Side-chain substitutions in an antibody Fv modelled against ThiS

The starting design was an antibody Fv set against the sulfur carrier protein ThiS from an Opitutales bacterium. All structures and outcomes described here were model predictions, untested by experiment.

Target sequence: MGEEKDINILVNGKMFTVSFGKTVGGFLGEIGFNPERCVVEINLSAKKYADFKDLKLSDGDVLEVMSIVAGG

Starting design: VH: EVQLVESGGGLVQPGGSLRLSCAASGFTYNYYIAHWVRQAPGKGLEWVARINTGSGSTRYADSVKGRFTISADTSKNTAYLQMNSLRAEDTAVYYCARAVSYDDDGNTALDYWGQGTLVTVSS VL: DIQMTQSPSSLSASVGDRVTITCRASQDISEDGDNYLAWYQQKPGKAPKLLIYWADFLQSGVPSRFSGSGSGTDFTLTISSLQPEDFATYYCQQWLDLPFTFGQGTKVEIK

Predicted complex (target, then binder):
């Protein structure tokens, strides 16, 4: 990335404009998911919190967020 | 860096009016939820109102409903609290706080707060 | 409205002590196994700062000596080894329903 600017991402089909440099874990927590109780498919690759918590968002990322069911 | 800066507090007589502002910077979301939370001197925290800056949806505590109006100007990234018919019990430090929600009007924790602005309602 | 009750109202502790603060909701603040409970720290003359949400999830930038536990109606904030900068007032808050409601606060003072 040659330019630090806002990025656009999709989360479950809904568009968000966010600051450059946000982590997937931080972002999901900010928008009201419980990151430890989610599985996130990031550009068709499924990840749990330990794998996505520090992963940086990129412009055009597509996230599919699924809650871990029951007692999760 | 996320910053929220409140302004507009001051001394006002009962029955008077005051408009508070909350200027937000250091983040980019296509919308966010601005909250006002107040703290009377020596007391705890009391939620007052919120607005979704995207949809314009508003909610108020019963104690202020009909007297306070929350609004937002997205071009200035600023939320406002118009306070009318002020009473002595409205005396407090007023904080603005940010929330971001996946659901348009969903609840989330208040992750960043401003420094507060003091409103004193006294004869 | 959901009432939030903290205990104790104040405590005195020394640097290095383990500190626990409890918070009780007047009704269950969980939904689908998620607890809608946050903890805030407030120093004199300053705004509250978010420490923990979802009852046990640490906000980014908050030291790991802070932890949260509990479910349903009963919750605990723990500071494993108190530091000089941790002397403050702590508030719990439910965010399941509006109006958001806060505990009355617990003041942690130097012994």
């Amino acid at each position: 990335m040659g330019e630090e600017k806002d990025i656009n991402i999709l989360v479950n089909g809904k568009m968000f404009t966010v600051s450059f440099g946000k982590t997937v874990g931080g972002f999901l927590g900010e928008i009201g998911f419980n990151p430890e109780r989610c599985v996130v498919e990031i550009n068709l690759s499924a990840k749990k919190y330990a794998d996505f918590k520090d992963l940086k968002l990129s412009d055009g990322d597509v996230l599919e967020v699924m809650s871990i069911v029951a007692g999760g | 860096e996320v910053q929220l800066v409140e302004s507009g507090g001051g001394l006002v007589q009962p029955g008077g009016s005051l408009r508070l502002s909350c200027a937000a910077s250091g983040f980019t979301y296509n919308y966010y939820i601005a909250h006002w939370v107040r703290q009377a001197p020596g007391k705890g925290l009391e939620w007052v109102a919120r607005i979704n800056t995207g949809s314009g949806s508003t909610r108020y505590a019963d104690s202020v409903k009909g007297r306070f109006t929350i609004s937002a100007d997205t071009s200035k990234n600023t939320a406002y609290l118009q306070m009318n018919s002020l009473r002595a019990e409205d005396t407090a430090v007023y904080y603005c706080a940010r929330a971001v929600s996946y659901d348009d009007d969903g609840n989330t924790a208040l992750d960043y707060w401003g420094q507060g602005t003091l409103v004193t309602v006294s004869s | 409205d959901i009432q939030m009750t903290q205990s104790p109202s104040s405590l005195s502790a020394s640097v290095g002590d383990r500190v626990t603060i409890t918070c009780r909701a007047s009704q269950d603040i969980s939904e689908d196994g998620d607890n809608y409970l946050a903890w805030y720290q407030q120093k004199p003359g300053k705004a509250p700062k978010l420490l923990i949400y979802w009852a046990d999830f640490l906000q980014s930038g908050v030291p790991s000596r802070f932890s949260g536990s509990g479910s349903g109606t009963d919750f605990t904030l723990t500071i494993s080894s108190l530091q000089p900068e941790d002397f403050a007032t702590y508030y719990c808050q439910q965010w399941l329903d509006l109006p958001f409601t806060f505990g009355q606060g617990t003041k942690v003072e130097i012994k």

Numbering runs sequentially along each chain, with HC and LC marking the antibody's heavy and light chains. HC T28, Y29 and N30 in CDR-H1 lay along the target strands bearing D6 and M15 to V18. CDR-H3 covered target I31 at the end of a helix and formed salt bridges to target K14 and E30. The LC held the adjoining target loop, from F33 to R37.

The first candidate, HC S101->Y + LC D56->L, ranked far lower than the start. HC S101 had only grazed target I31, and LC D56 had sat near the like charge of target E36. The candidate could not be placed reliably on the target. Tyrosine may have crowded CDR-H3, but the two effects could not be separated.

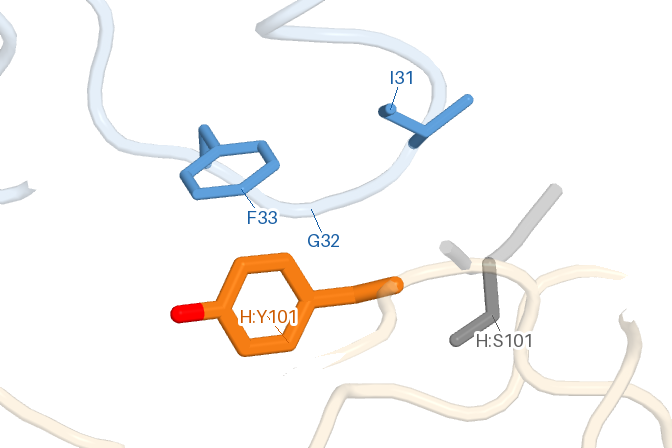
HC S101->Y beside target I31, G32 and F33, with the old side chain gray, the new one orange and target residues blue. The close-ups each come from a single predicted structure, whose polar contacts are dashed; the text follows the consensus of the predictions, so the two can differ.

With HC F27->H + LC W54->Y, the modelled interaction became much weaker and had no dependable pose. HC F27 had scarcely reached target S19, whereas LC W54 in CDR-L2 had rested on target F33 and N34 and hydrogen-bonded to the F33 backbone. Tryptophan was therefore the likelier loss.

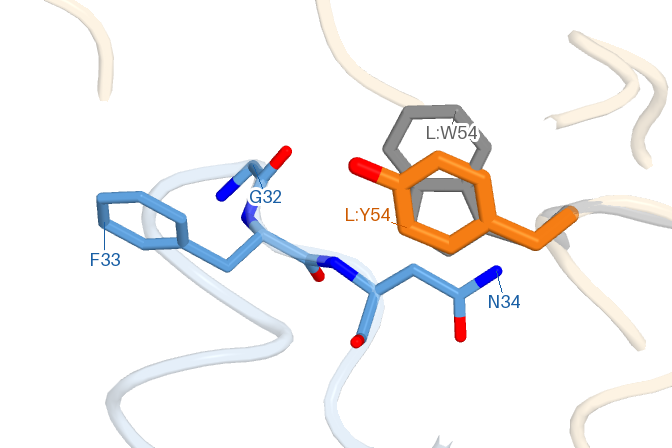
LC W54->Y laid onto the earlier pose, near target G32, F33 and N34.

HC G26->T + HC N30->W ranked lower. HC N30 had hydrogen-bonded to the backbone of target M15 and T17, while tryptophan only brushed M15, and HC T26 found no lasting contact. The bond from HC T28 to target D6 also went, although HC Y102 and Y112 gained bonds to target N12 and E30. A small amide probably suited the exposed strand backbone better than a bulky ring.

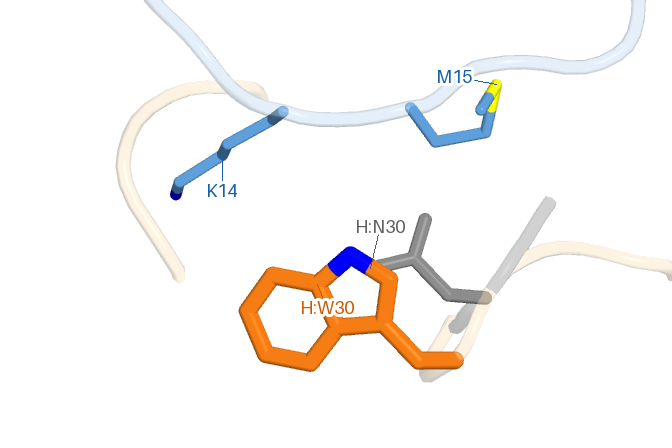
HC N30->W near target K14 and M15, with the old binder laid onto the new pose.

The single substitution LC W54->N made the modelled interaction much weaker, leaving its placement uncertain. Asparagine can donate a hydrogen bond, but it lacks the reach and broad face of an indole, which the target loop at F33 and N34 apparently needed.

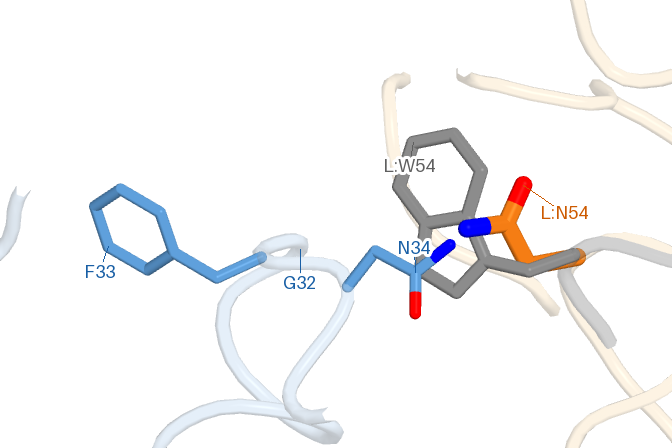
LC W54->N laid onto the earlier pose, near target G32, F33 and N34.

HC Y102->F also ranked far lower, with no reliable pose. This CDR-H3 tyrosine had nestled among target V11, K14, F16, I31 and F33, while its backbone bonded to K14 and to the I31 backbone. Only a hydroxyl was removed, so those contacts did not explain the result. A polar group on the ring may have mattered.

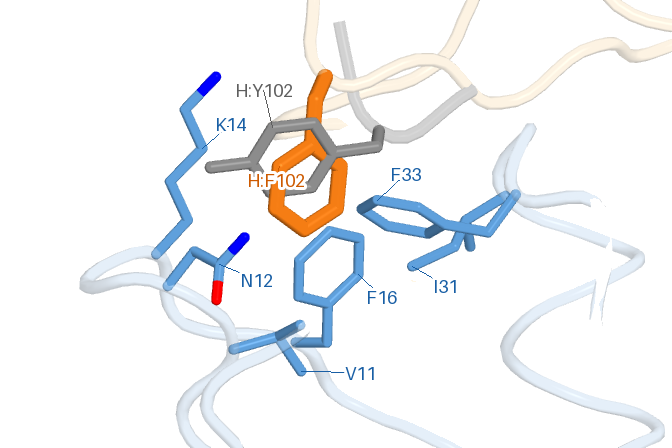
HC Y102->F among target V11, N12, K14, F16, I31 and F33.

For HC D104->E + LC W54->F, the modelled interaction was much weaker and no convincing complex formed. Glutamate kept the charge that had paired with target K14 but carried it farther out. Phenylalanine offered a smaller ring with no donor for the target F33 backbone. Either could have been responsible.

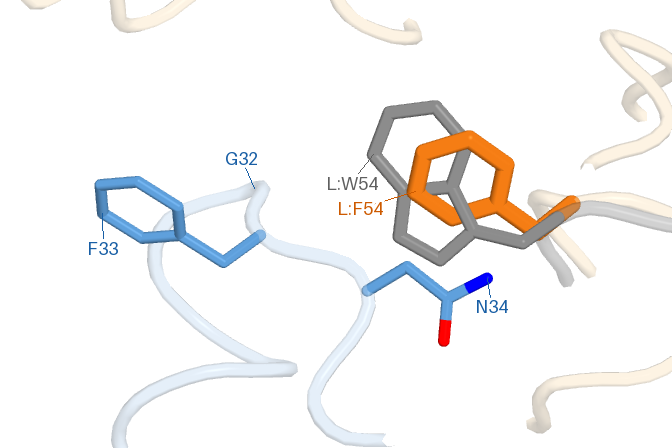
LC W54->F beside target G32, F33 and N34.

The candidate HC Y102->F + HC D104->L fell far below the running best and had no settled position. Leucine could not keep the salt bridge to target K14, but phenylalanine alone had already upset the pose, so the value of that bridge remained unknown.

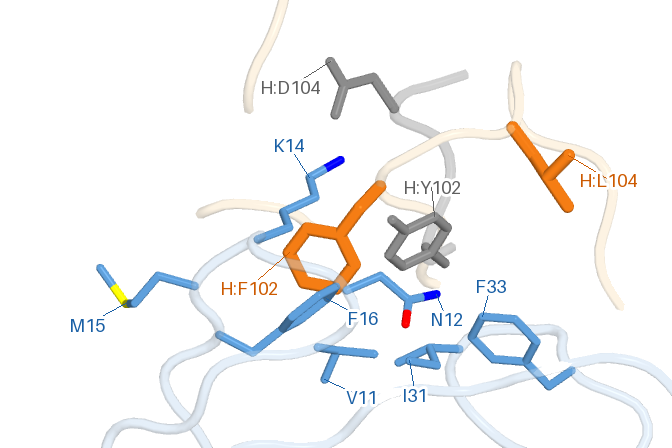
HC Y102->F + HC D104->L laid onto the earlier pose, near target K14, F16, I31 and F33.

HC T28->Q + LC F57->Y ranked far lower too, without a trustworthy pose. HC T28 had hydrogen-bonded to target D6 and fitted against D6 and T17, and LC F57 in CDR-L2 had leaned on target P35, E36 and Y49. Both side chains grew longer, perhaps beyond the space available.

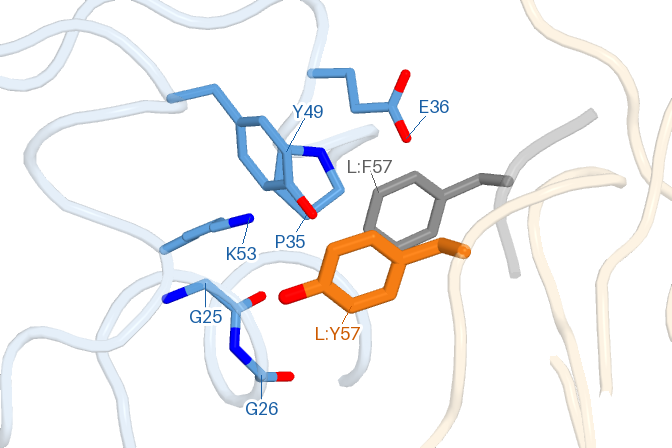
LC F57->Y near target P35, E36 and Y49.

On its own, HC T28->S left the modelled interaction much weaker and the pose unresolved. Serine retained a hydroxyl but lacked the methyl group. Threonine's branched shape may have supplied packing against the target strands or steadied CDR-H1.

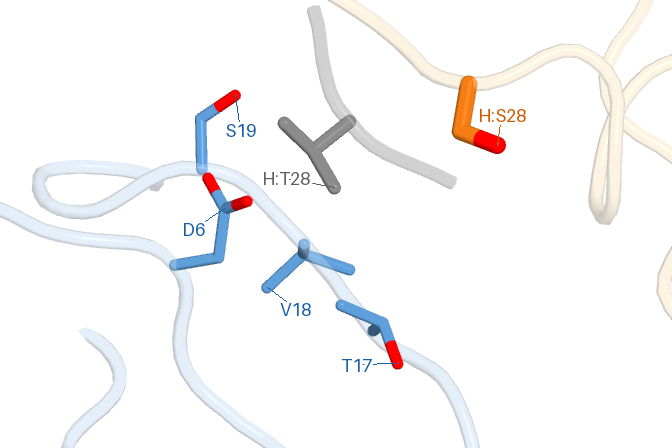
HC T28->S laid onto the earlier pose, near target D6, T17, V18 and S19.

A large drop in rank followed LC D34->P + LC F57->W, which could not be positioned with confidence. LC D34 in CDR-L1 had made a hydrogen bond to target N34 and a salt bridge to target R37. Proline's side chain could provide neither, and tryptophan added bulk beside target P35. The starting design remained the running best.

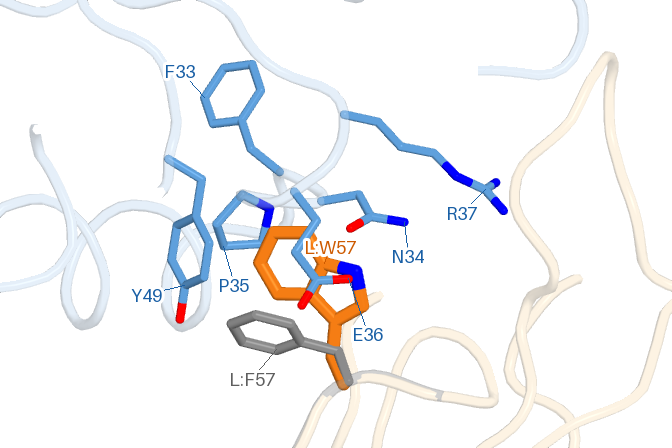
LC F57->W laid onto the earlier pose, near target N34, P35, E36 and Y49.

HC G26->S + HC Y102->H ranked higher and became the running best. HC S26 had no stable target contact. Histidine kept the backbone bond to target I31 and settled against I31, G32 and F33, giving up V11, K14 and F16. HC Y112 now pressed on target E30 and hydrogen-bonded to it, while the HC R98 salt bridge to E30 disappeared, along with bonds from HC T28 and N30 to target D6 and M15. Like tyrosine and unlike phenylalanine, histidine has a polar ring, which may have suited the site, although neither substitution was tested alone.

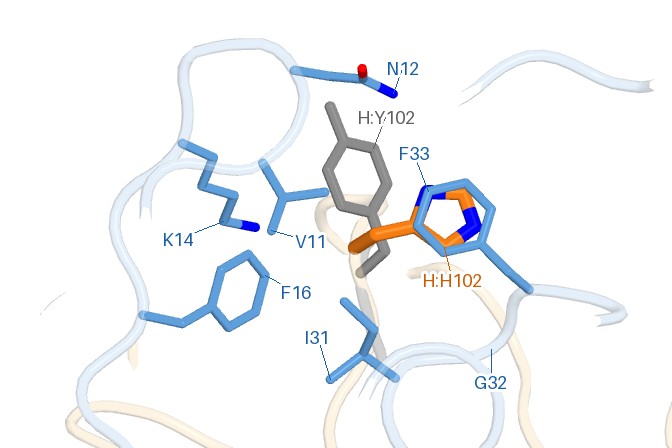
HC Y102->H among target K14, F16, I31, G32 and F33.

Added to that design, HC D111->F + LC F57->L strengthened the modelled interaction, and both were carried forward. HC D111 had placed a negative charge close to target E30, whereas phenylalanine lay against G29 and E30, plausibly exchanging repulsion for packing. LC L57 still met target P35, E36 and Y49 with a smaller side chain. HC N30 regained its bond to the target M15 backbone, and HC Y112 gained one to target K22. The credit belonged to the pair.

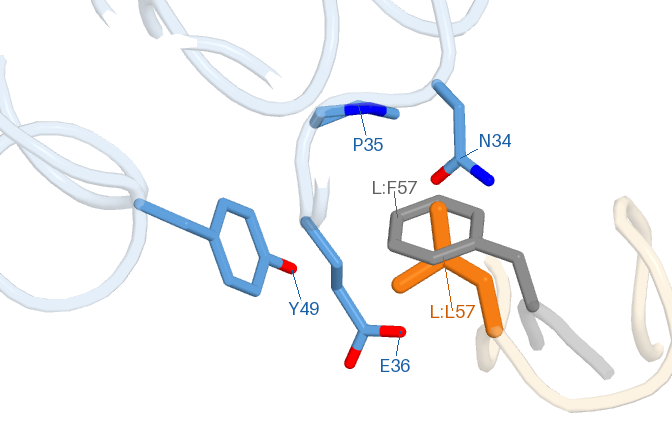
LC F57->L near target N34, P35, E36 and Y49.

LC Y53->Q ranked about level with the running best and was not kept. This framework tyrosine had lain against target G29, and glutamine hydrogen-bonded to the G29 backbone instead, while HC T108 moved against target G32. The exchange appeared roughly even.

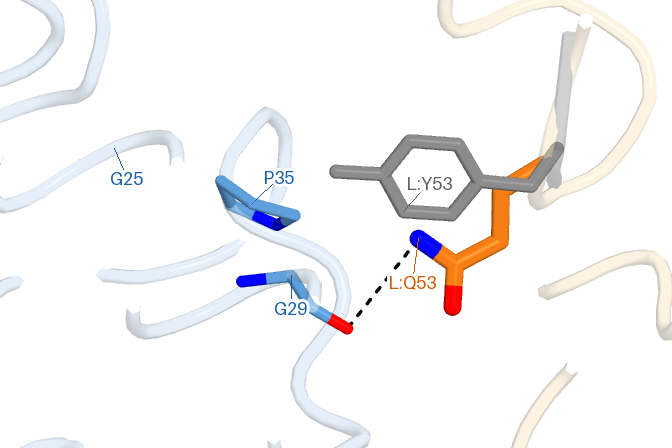
LC Y53->Q near target G25, G29 and P35.

The modelled interaction was essentially unchanged by HC Y31->W, so tyrosine stayed. It had packed against and hydrogen-bonded to target K14, while tryptophan held no persistent contact. Its neighbors may have compensated: the HC T28 bond moved from the backbone of target S19 to that of T17, and HC Y29 traded target K22 for F16.

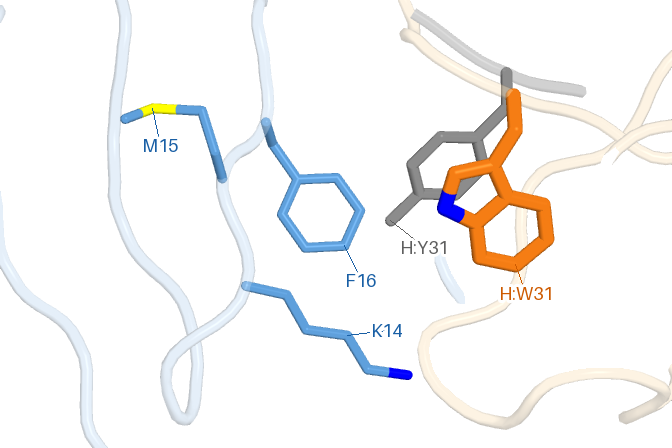
HC Y31->W near target K14, M15 and F16.

HC T108->N ranked higher and became the running best. Threonine had only skimmed target E30, I31 and G32, but asparagine hydrogen-bonded to the backbone of G29 and E30. Carbonyls at the end of a helix often lack partners, and the longer amide probably reached them more easily. HC T28 also engaged target T17 and HC Y29 met target I31, while HC N30 lost its bond to target M15.

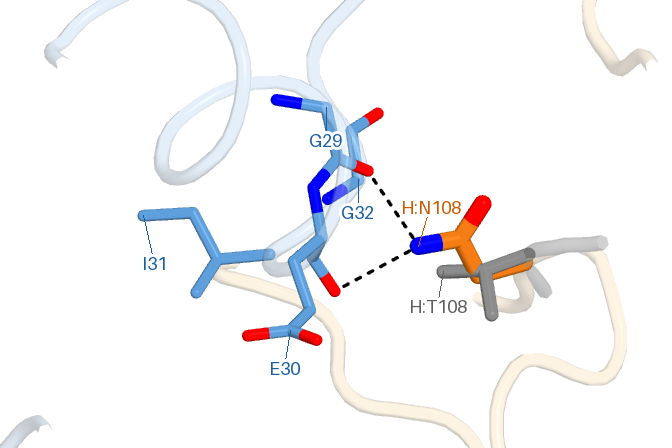
HC T108->N beside target G29, E30, I31 and G32.

The best design overall thus carried HC G26->S + HC Y102->H + HC T108->N + HC D111->F + LC F57->L. It ranked far higher than the start, and its interface was predicted with confidence.

Final design: VH: EVQLVESGGGLVQPGGSLRLSCAASSFTYNYYIAHWVRQAPGKGLEWVARINTGSGSTRYADSVKGRFTISADTSKNTAYLQMNSLRAEDTAVYYCARAVSHDDDGNNALFYWGQGTLVTVSS VL: DIQMTQSPSSLSASVGDRVTITCRASQDISEDGDNYLAWYQQKPGKAPKLLIYWADLLQSGVPSRFSGSGSGTDFTLTISSLQPEDFATYYCQQWLDLPFTFGQGTKVEIK

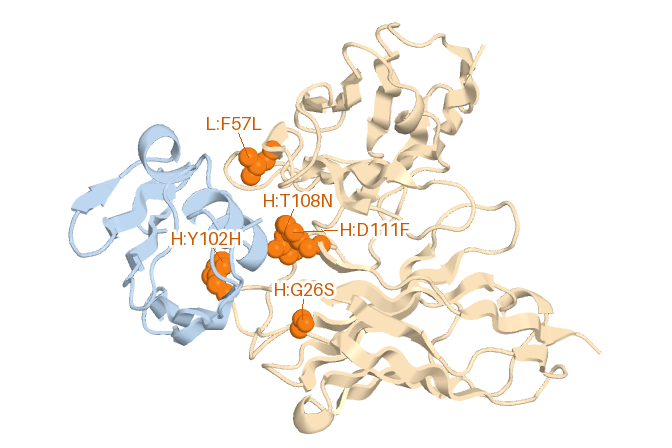
The final complex, with the target pale blue, the binder pale orange and the changed side chains as orange spheres.

The predictions favored a binder that surrounded the target helix end at G29 to I31, with an amide at HC 108 for the backbone, a polar ring at HC 102, and aromatic side chains at HC 29, 111 and 112. On the target strands they favored threonine at HC 28. Along the following target loop, the preferred design held tryptophan at LC 54, aspartate at LC 34 facing R37, and leucine at LC 57. LC 53 and HC 31 each tolerated a replacement.

The clearest choices to avoid were serine at HC 28, phenylalanine at HC 102 and asparagine at LC 54. Paired substitutions also argued, less firmly, against smaller rings at LC 54, larger rings at LC 57, bulk at HC 30 and a negative charge at HC 111 beside target E30.